The starting design is a 73-residue helical minibinder, modelled against a histidine phosphatase family protein from Holdemania massiliensis. All structures and binding effects described here are computed, and none has been measured.

Target sequence: MSLFRYVFVRHGFSYGNQEHLLAGHTDVSLTDWGRAELRRLRRSCAYPQTQRYYSSDLSRCTETFHILYDGKAELNGLLPQFREINFGDLENKSEIDPSAAYFFRRWLQGQTIGKAETLPQFQKRIHDALHTLTFDLLQNQINSATLVTHCGVIRAVRMLLEQRGPEDFFKIDAPNGLGYILDLEVAGDRLTLLSCRPLIPYPETALPDLC

Starting design: MTKEELMEFGKEFAILPYEEKKKGGEELEKVLDSSDLSEKRKDKIRLVIKKYQGKVFNQPLSFLVEATQYLDN

Predicted complex (target, then binder):
């Protein structure tokens, strides 16, 4: 039985967010405002130190890591297994078009829609990625890690660890540049969530989103 | 008020910045009140609007997914 701490951070505000697009695996970058907001969050939010640091391999995540952790840490690796949902034919389509909400309602039921990664496929990818990373680190006597990743990934991780069904996917908040501290108990092949605490900026730095 | 028109007002609300969300939510509720939806469905959508008008960080897709589930019957 071992204890493990994860710090999950959602990438900063990107061009995909600005244009209201389903970016998925498409490699879009942060906006200038997103970079500035991350610098403000770095000063006003306590990002816990961990023994290892990882990022999704998409540039919005690696840029976020470098801004938040410049002079504090360096990446130990890039993990493509923690990329956002692959939206297939919907990549770069509008997330505010009614067709996107219609897609996600069917997606939440596990339906196959075009070439998009299904919810069960996404859940399995994140489950396997999380378990592999956790046990590999524990075998090397590492019990804490930071991962800069995406909204869908954070939702999937929390659903897995909190044993929540698909109806809760969109109820889990994942603001840009913020995220969660997850304390786990690891016994055999099981991960058990002991606590989940949000990263919260100090009040003077509560910044409006740009949409 | 048609469901399509209600949807357009919902999209406008979903992308509002935080400081405009409270007023925008009140306007969306007025549009909702004039719609042909049942009062039970209107009550559900009102709860979603109130939830999102209080959120500091903008989440347009999440609002739209939650709210639109009550538009169909």
């Amino acid at each position: 039985m071992s204890l493990f701490r994860y710090v999950f951070v959602r990438h900063g505000f990107s061009y995909g967010n600005q244009e209201h697009l389903l970016a998925g695996h498409t490699d879009v970058s942060l906006t200038d405002w997103g970079r500035a907001e991350l610098r403000r969050l770095r000063r006003s939010c306590a990002y816990p130190q961990t023994q290892r640091y990882y990022s999704s391999d998409l540039s919005r995540c690696t840029e976020t890591f470098h801004i938040l952790y410049d002079g504090k840490a360096e990446l130990n690796g890039l993990l493509p297994q923690f990329r956002e949902i692959n939206f297939g034919d919907l990549e770069n389509k509008s997330e505010i078009d009614p067709s996107a909400a219609y897609f996600f309602r069917r997606w939440l039921q596990g339906q196959t829609i075009g070439k998009a990664e299904t919810l069960p496929q996404f859940q399995k990818r994140i489950h396997d990625a999380l378990h592999t990373l956790t046990f590999d680190l524990l075998q090397n006597q590492i019990n804490s890690a930071t991962l800069v990743t995406h909204c869908g990934v954070i939702r999937a991780v929390r659903m897995l660890l909190e044993q929540r069904g698909p109806e809760d996917f969109f109820k889990i908040d994942a603001p840009n540049g913020l995220g969660y501290i997850l304390d786990l108990e690891v016994a055999g092949d099981r991960l058990t969530l002991l606590s989940c605490r949000p990263l919260i900026p100090y009040p003077e730095t509560a910044l409006p989103d740009l949409c | 008020m048609t469901k399509e028109e209600l949807m357009e007002f919902g999209k406008e609300f979903a992308i509002l910045p935080y400081e405009e969300k409270k007023k925008g939510g009140e306007e969306l509720e007025k549009v909702l009140d004039s719609s042909d939806l049942s009062e039970k469905r209107k009550d559900k959508i009102r709860l979603v609007i109130k939830k999102y008008q209080g959120k500091v960080f903008n989440q347009p897709l999440s609002f739209l997914v939650e709210a639109t589930q009550y538009l169909d019957n």

The binder sits on the target through helix 1, helix 4 and nearby loops. From helix 1, Met7 rests against target Pro98, Lys11 and Ile15 meet target Ile96, and Ile15 also reaches target His20. Along helix 4, Leu61 lies against target Glu95, Phe104 and Phe170, Leu64 against target Ile96, and Val65 against target Ala101 and Phe170. Binder Ser62 hydrogen bonds to target Arg155, while binder Thr68 and Asp72 make polar contacts with target Arg105. In the loop before helix 4, Lys55 forms a salt bridge with target Asp173, Phe57 leans on target Pro175 and Leu178, and Asn58 meets target Asp209 and Cys211. This is the first working design.

The first design carries Leu64Phe/Asp72Asn, a pair predicted to be damaging. Phe64 keeps the leucine's contact with target Ile96 and extends to Pro98, and binder Pro60 also comes against target Ile96. Neutral Asn72, however, gives up the salt bridge to target Arg105. The lost charge pair may outweigh the added packing, but the two effects cannot be separated.

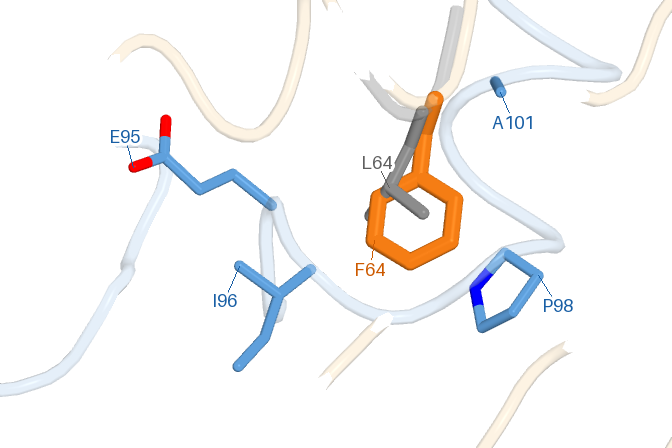
Leu64Phe is shown beside target Glu95, Ile96, Pro98 and Ala101, with the old side chain in gray, the new one in orange and target residues in blue. Here and below, any dashes link polar atoms that lie close in one sampled model; only those that persist from model to model count as bonds in the text.

Val56Pro/Glu66Gln is predicted to be strongly advantageous. Glu66 has no lasting partner on the target, whereas Gln66 lies against target Phe170 and hydrogen bonds to its backbone. An amide can donate a hydrogen bond, which a charged carboxylate cannot. Pro56 drops the valine's faint contacts with target Leu207 and Asp209 but may stiffen the loop, where binder Phe57 now also meets target Asp173. Either substitution could supply the gain, and both enter the working design.

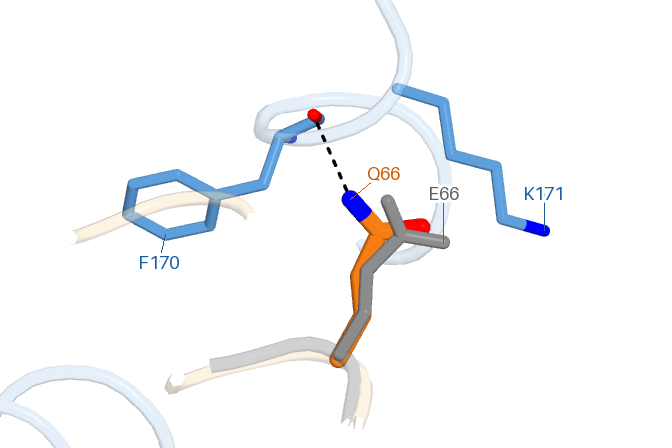
Glu66Gln is shown with target Phe170 and Lys171.

With Phe57His/Gln66Glu, the predicted effect is damaging. His57 stays against target Pro175 but loses Asp173. The restored Glu66 gives up both the hydrogen bond and the packing at target Phe170, and only grazes Lys171. Both positions lose contacts, so either may contribute.

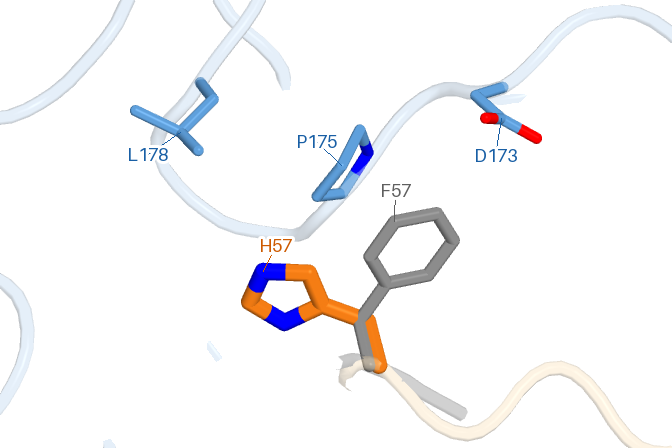
Phe57His is shown with target Asp173, Pro175 and Leu178.

Lys11Ile/Ile15Gln, in helix 1, is predicted to be tolerated, with no clear change. Both positions keep their contact with target Ile96. Ile11 adds target Pro98, while Gln15 lets go of target His20. The gain and loss may cancel, or both may matter little. Neither substitution is carried forward.

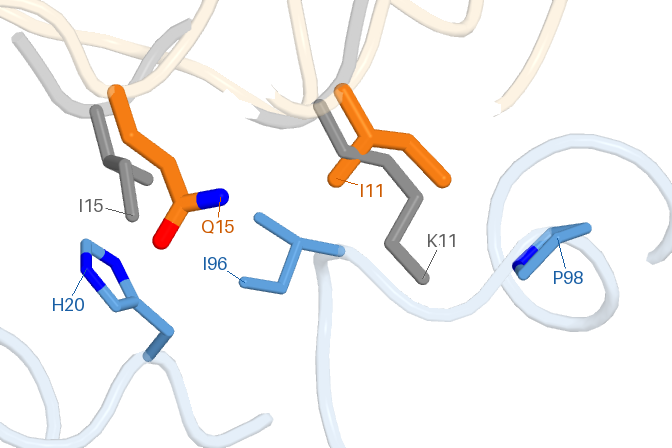
Lys11Ile and Ile15Gln are shown with target His20, Ile96 and Pro98.

For Tyr18Phe, the prediction is neutral. The substitution removes a hydroxyl in helix 2, where neither ring engages the target consistently. Elsewhere, the salt bridge between binder Asp72 and target Arg105 disappears without evident cost, which cautions against blaming that bridge alone for the first design's result. The working design keeps Tyr18.

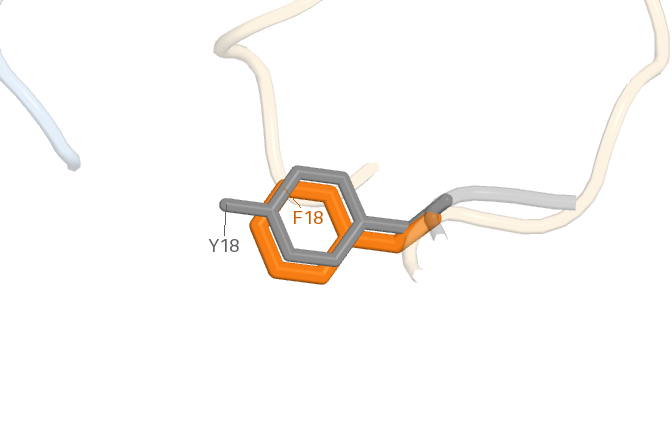
Tyr18Phe is shown with no target residue near enough to draw.

Ile15Phe is predicted to be severely damaging. The isoleucine fits against target His20 and Ile96, but with phenylalanine the binder cannot be placed reliably, so there are no new contacts to read. Since glutamine is tolerated here alongside Lys11Ile, the bulk and rigidity of the ring are a plausible cause.

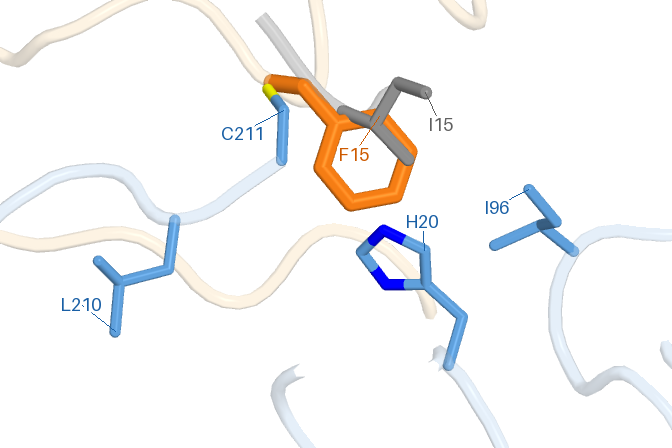
Ile15Phe is shown with target His20, Ile96, Leu210 and Cys211.

The design with Phe57Leu/Leu64Glu is predicted to suffer heavy damage, and its position on the target is uncertain. Leu57 removes the flat ring that lies against target Asp173 and Pro175. Glu64 puts a charge where leucine covers the hydrophobic target Ile96, and burying a carboxylate without a partner is generally costly. Either change could unsettle the interface.

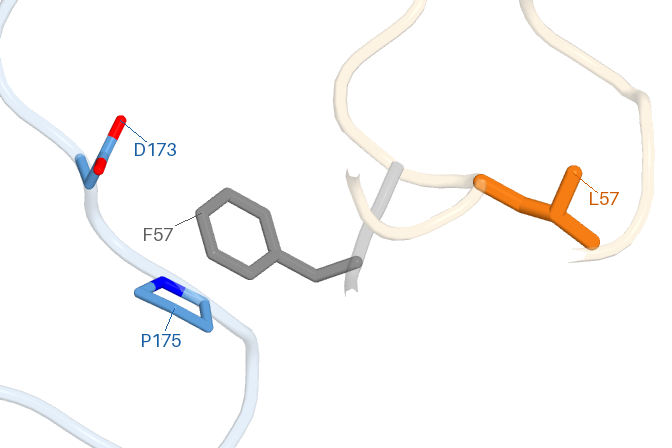
Phe57Leu is shown with target Asp173 and Pro175, with the variant superimposed on the earlier design's pose.

Met7Glu/Gln69Arg is expected to be strongly damaging. Glu7 retains the methionine's contact with target Pro98 and adds a hydrogen bond to Tyr102. In helix 4, Gln69 only brushes target Arg105, while Arg69 brings a positive charge close to target Lys171. The binder also shifts on the target. Repulsion may be responsible, although the arginine is not tested alone.

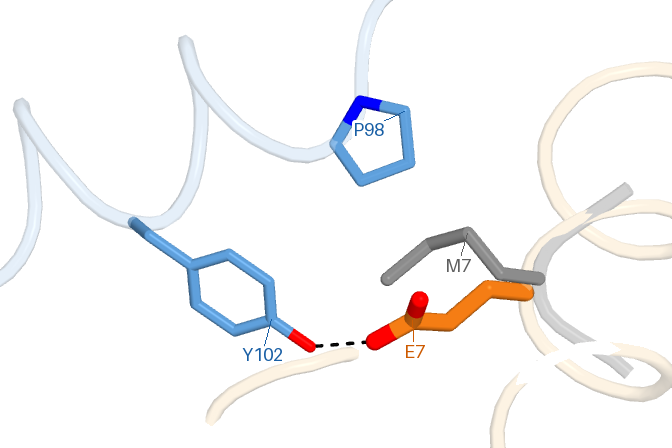
Met7Glu is shown with target Pro98 and Tyr102.

Val65Lys, in the middle of helix 4, is predicted to be very damaging. Valine sits against the nonpolar target Ala101 and Phe170. With lysine the binder adopts a different placement, in which Lys65 forms a salt bridge with target Glu37, hydrogen bonds to the backbone of target Asn176 and lies along target Leu41, Pro175 and Leu178. The original site probably cannot house a long, charged side chain.

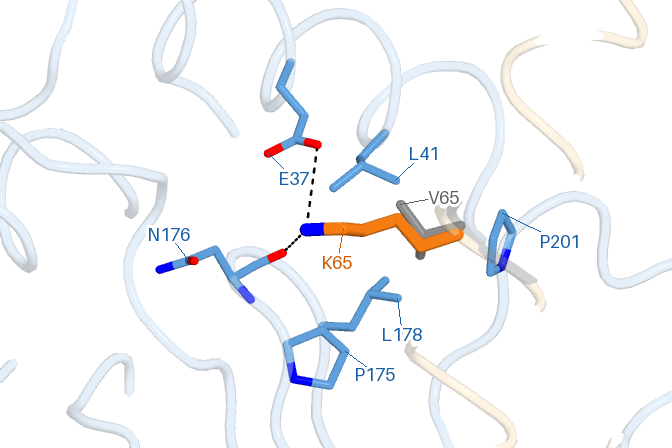
Val65Lys is shown with target Glu37, Leu41, Pro175, Asn176 and Leu178, with the old binder superimposed on the new pose.

Phe57His on its own is predicted to be damaging. As in the earlier pair, His57 keeps target Pro175 and loses Asp173. Binder Gln66 is unchanged this time, so the histidine is enough to cause a setback. Its smaller, more polar ring seems to cover this target loop less well than phenylalanine does.

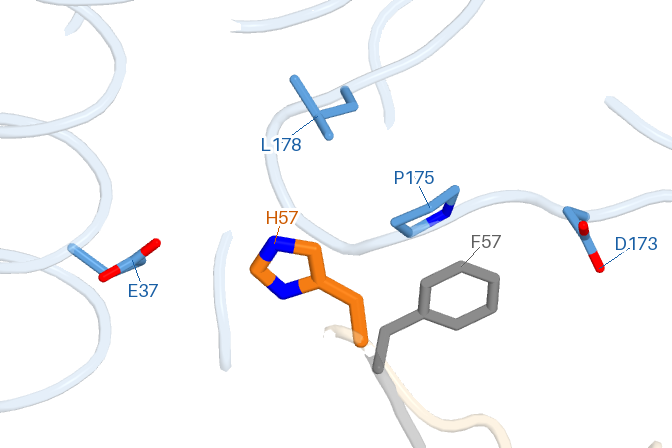
Phe57His is shown with target Glu37, Asp173, Pro175 and Leu178.

For Lys51Arg/Phe57Lys, the predicted damage is large. Position 51, in helix 3, only skims target Lys171 with either side chain. Lys57 leaves target Asp173 and Pro175 and settles against Cys211. Loss of the ring is the likelier cause, in keeping with the other replacements at 57, though Arg51 cannot be excluded.

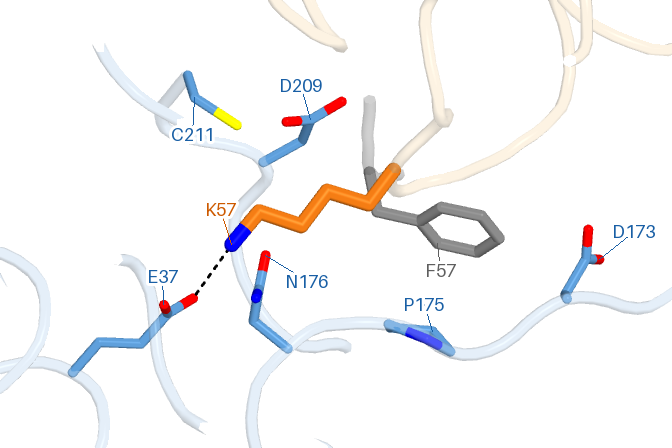
Phe57Lys is shown with target residues including Asp173, Pro175 and Cys211.

Gln69Ala is predicted to be tolerated, leaving the design about level. Glutamine and alanine both make only glancing contact with target Arg105, so the longer side chain appears to add little. Binder Val65 loses its contact with target Ala101 without an apparent penalty. The working design retains Gln69.

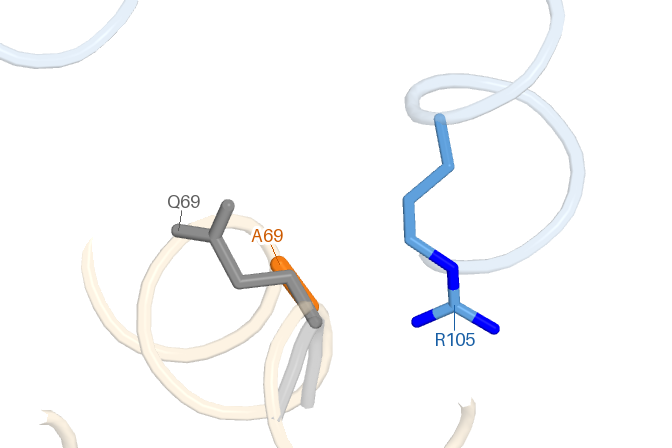
Gln69Ala is shown with target Arg105.

Ser62Lys/Gln69Glu comes out as strongly damaging in the prediction. Lys62 stays against target Phe170 and trades the serine's hydrogen bond to Arg155 for one to the Phe170 backbone and a salt bridge with target Asp173. Binder Gln59 also gains a hydrogen bond to that aspartate. Meanwhile, binder Phe57 loses its packing against target Asp173, as does binder Gln66 against target Phe170. Glu69 remains at the fringe of target Arg105. The lysine may win its contacts by displacing its neighbours, although it is not isolated here.

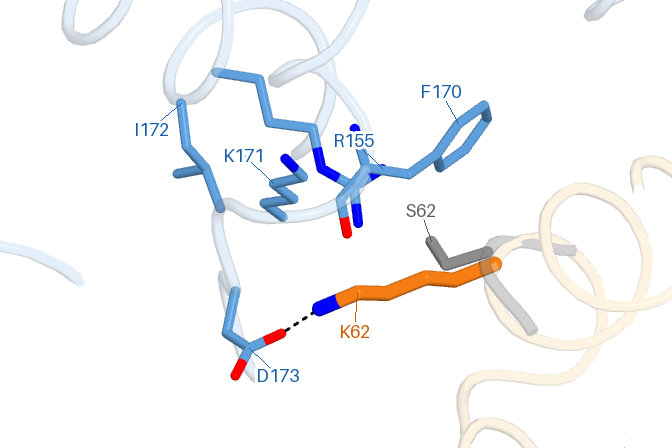
Ser62Lys is shown with target Arg155, Phe170, Lys171, Ile172 and Asp173.

Leu61Met/Val65Ala is predicted to be damaging. Met61 keeps target Glu95, Phe104 and Phe170 and exchanges Ala100 for Leu22. Ala65 still meets target Phe170 but no longer reaches Ala101. Both residues remain nonpolar, so the cost may lie in shape, with a more flexible chain at 61, a smaller one at 65, or both fitting less snugly.

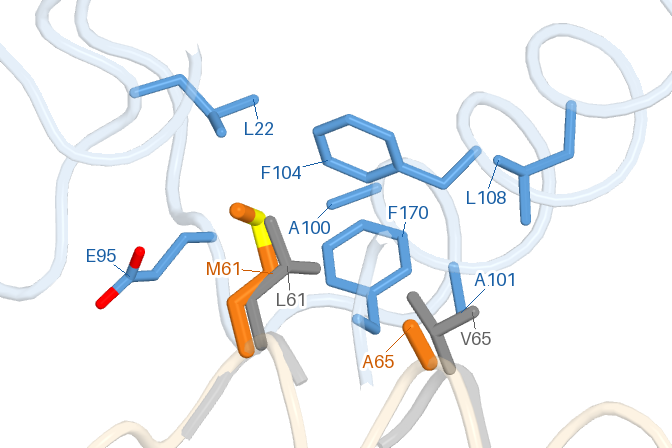
Leu61Met and Val65Ala are shown with target residues including Leu22, Glu95, Ala100, Ala101, Phe104 and Phe170.

With Ser62Glu, the prediction is for severe damage. Glu62 turns the hydrogen bond with target Arg155 into a salt bridge and stays against Phe170, while binder Gln66 loses its packing on that residue. These contacts alone hardly explain so large a loss. Designs with lysine and glutamate here both fare badly, suggesting that the site has little room for a long side chain of either charge.

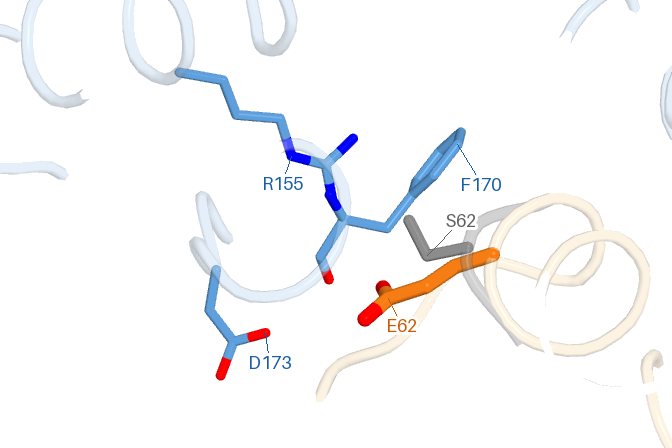
Ser62Glu is shown with target Arg155, Phe170 and Asp173.

Gln59His/Gln66Trp is predicted to be highly damaging, and no dependable arrangement of the complex emerges. In the working design, Gln59 lies lightly against target Arg155, Ile172, Asp173 and Ala174, and Gln66 hydrogen bonds to the backbone of target Phe170. Rigid rings may fit poorly where these flexible amides sit, but the share of each is unknown.

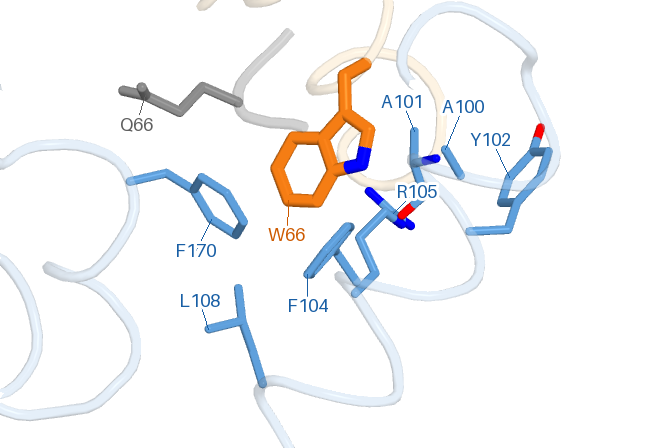
Gln66Trp is shown with target residues including Ala101, Phe104, Arg105 and Phe170, with the variant superimposed on the earlier design's pose.

Ala67Leu is predicted to be advantageous. Neither side chain at this helix 4 position makes a persistent contact with the target, and the changes appear elsewhere. Binder Lys55 gains packing against target Asp173 and binder Thr68 against target Tyr102, while binder Gln66 loses its packing against target Phe170 but keeps the hydrogen bond. Leucine may act indirectly, by adjusting how helix 4 sits within the binder. It joins the working design.

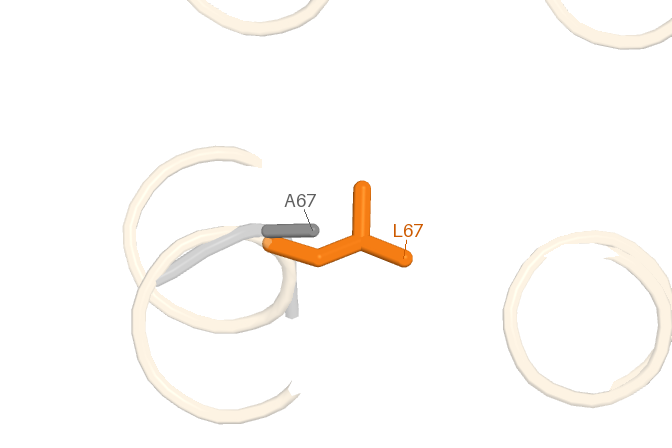
Ala67Leu is shown with no target residue near enough to draw.

The best design overall carries Val56Pro/Glu66Gln/Ala67Leu. Together these substitutions are predicted to be strongly advantageous over the start, and the interface is modelled with confidence.

Final design: MTKEELMEFGKEFAILPYEEKKKGGEELEKVLDSSDLSEKRKDKIRLVIKKYQGKPFNQPLSFLVQLTQYLDN

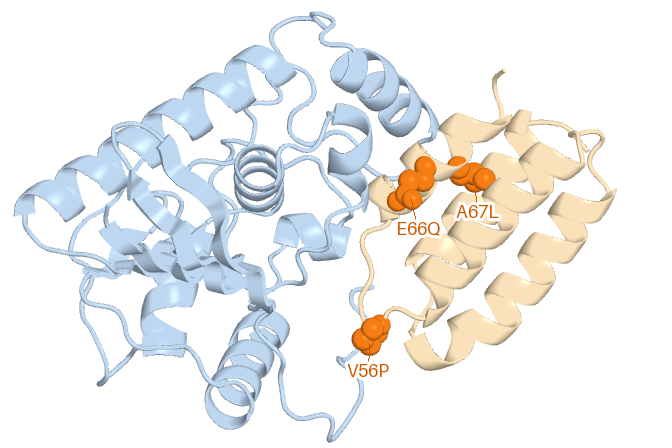
The whole final complex is shown with the target in pale blue, the binder in pale orange and the side chains that differ from the start as orange spheres.

The predictions favor a binder whose helix 4 presents closely fitting nonpolar side chains: Leu61 against target Phe104 and Phe170, Val65 against target Ala101 and Phe170, and Leu64 against target Ile96. Beside them, they favor neutral hydrogen bonding groups, with a small serine at 62 for target Arg155 and glutamine at 66 for the backbone of target Phe170. Phenylalanine is the best residue tried at 57, over target Asp173 and Pro175. Helix 1 covers target Ile96 and Pro98 with some latitude in sequence, and binder Lys55 and Asp72 pair with target Asp173 and Arg105, though the latter bridge appears dispensable. Away from direct contact, leucine is favored at 67, as is proline at 56 when it arrives with Gln66.

The predictions argue against a bulky ring at binder position 15, long charged side chains at 62 or 65, and replacing Phe57. Less certainly, because the evidence comes from pairs, they disfavor a charge at 64, tryptophan at 66 and a positive charge at 69 near target Lys171. On this surface, a new salt bridge is not predicted to make up for disturbing the existing fit.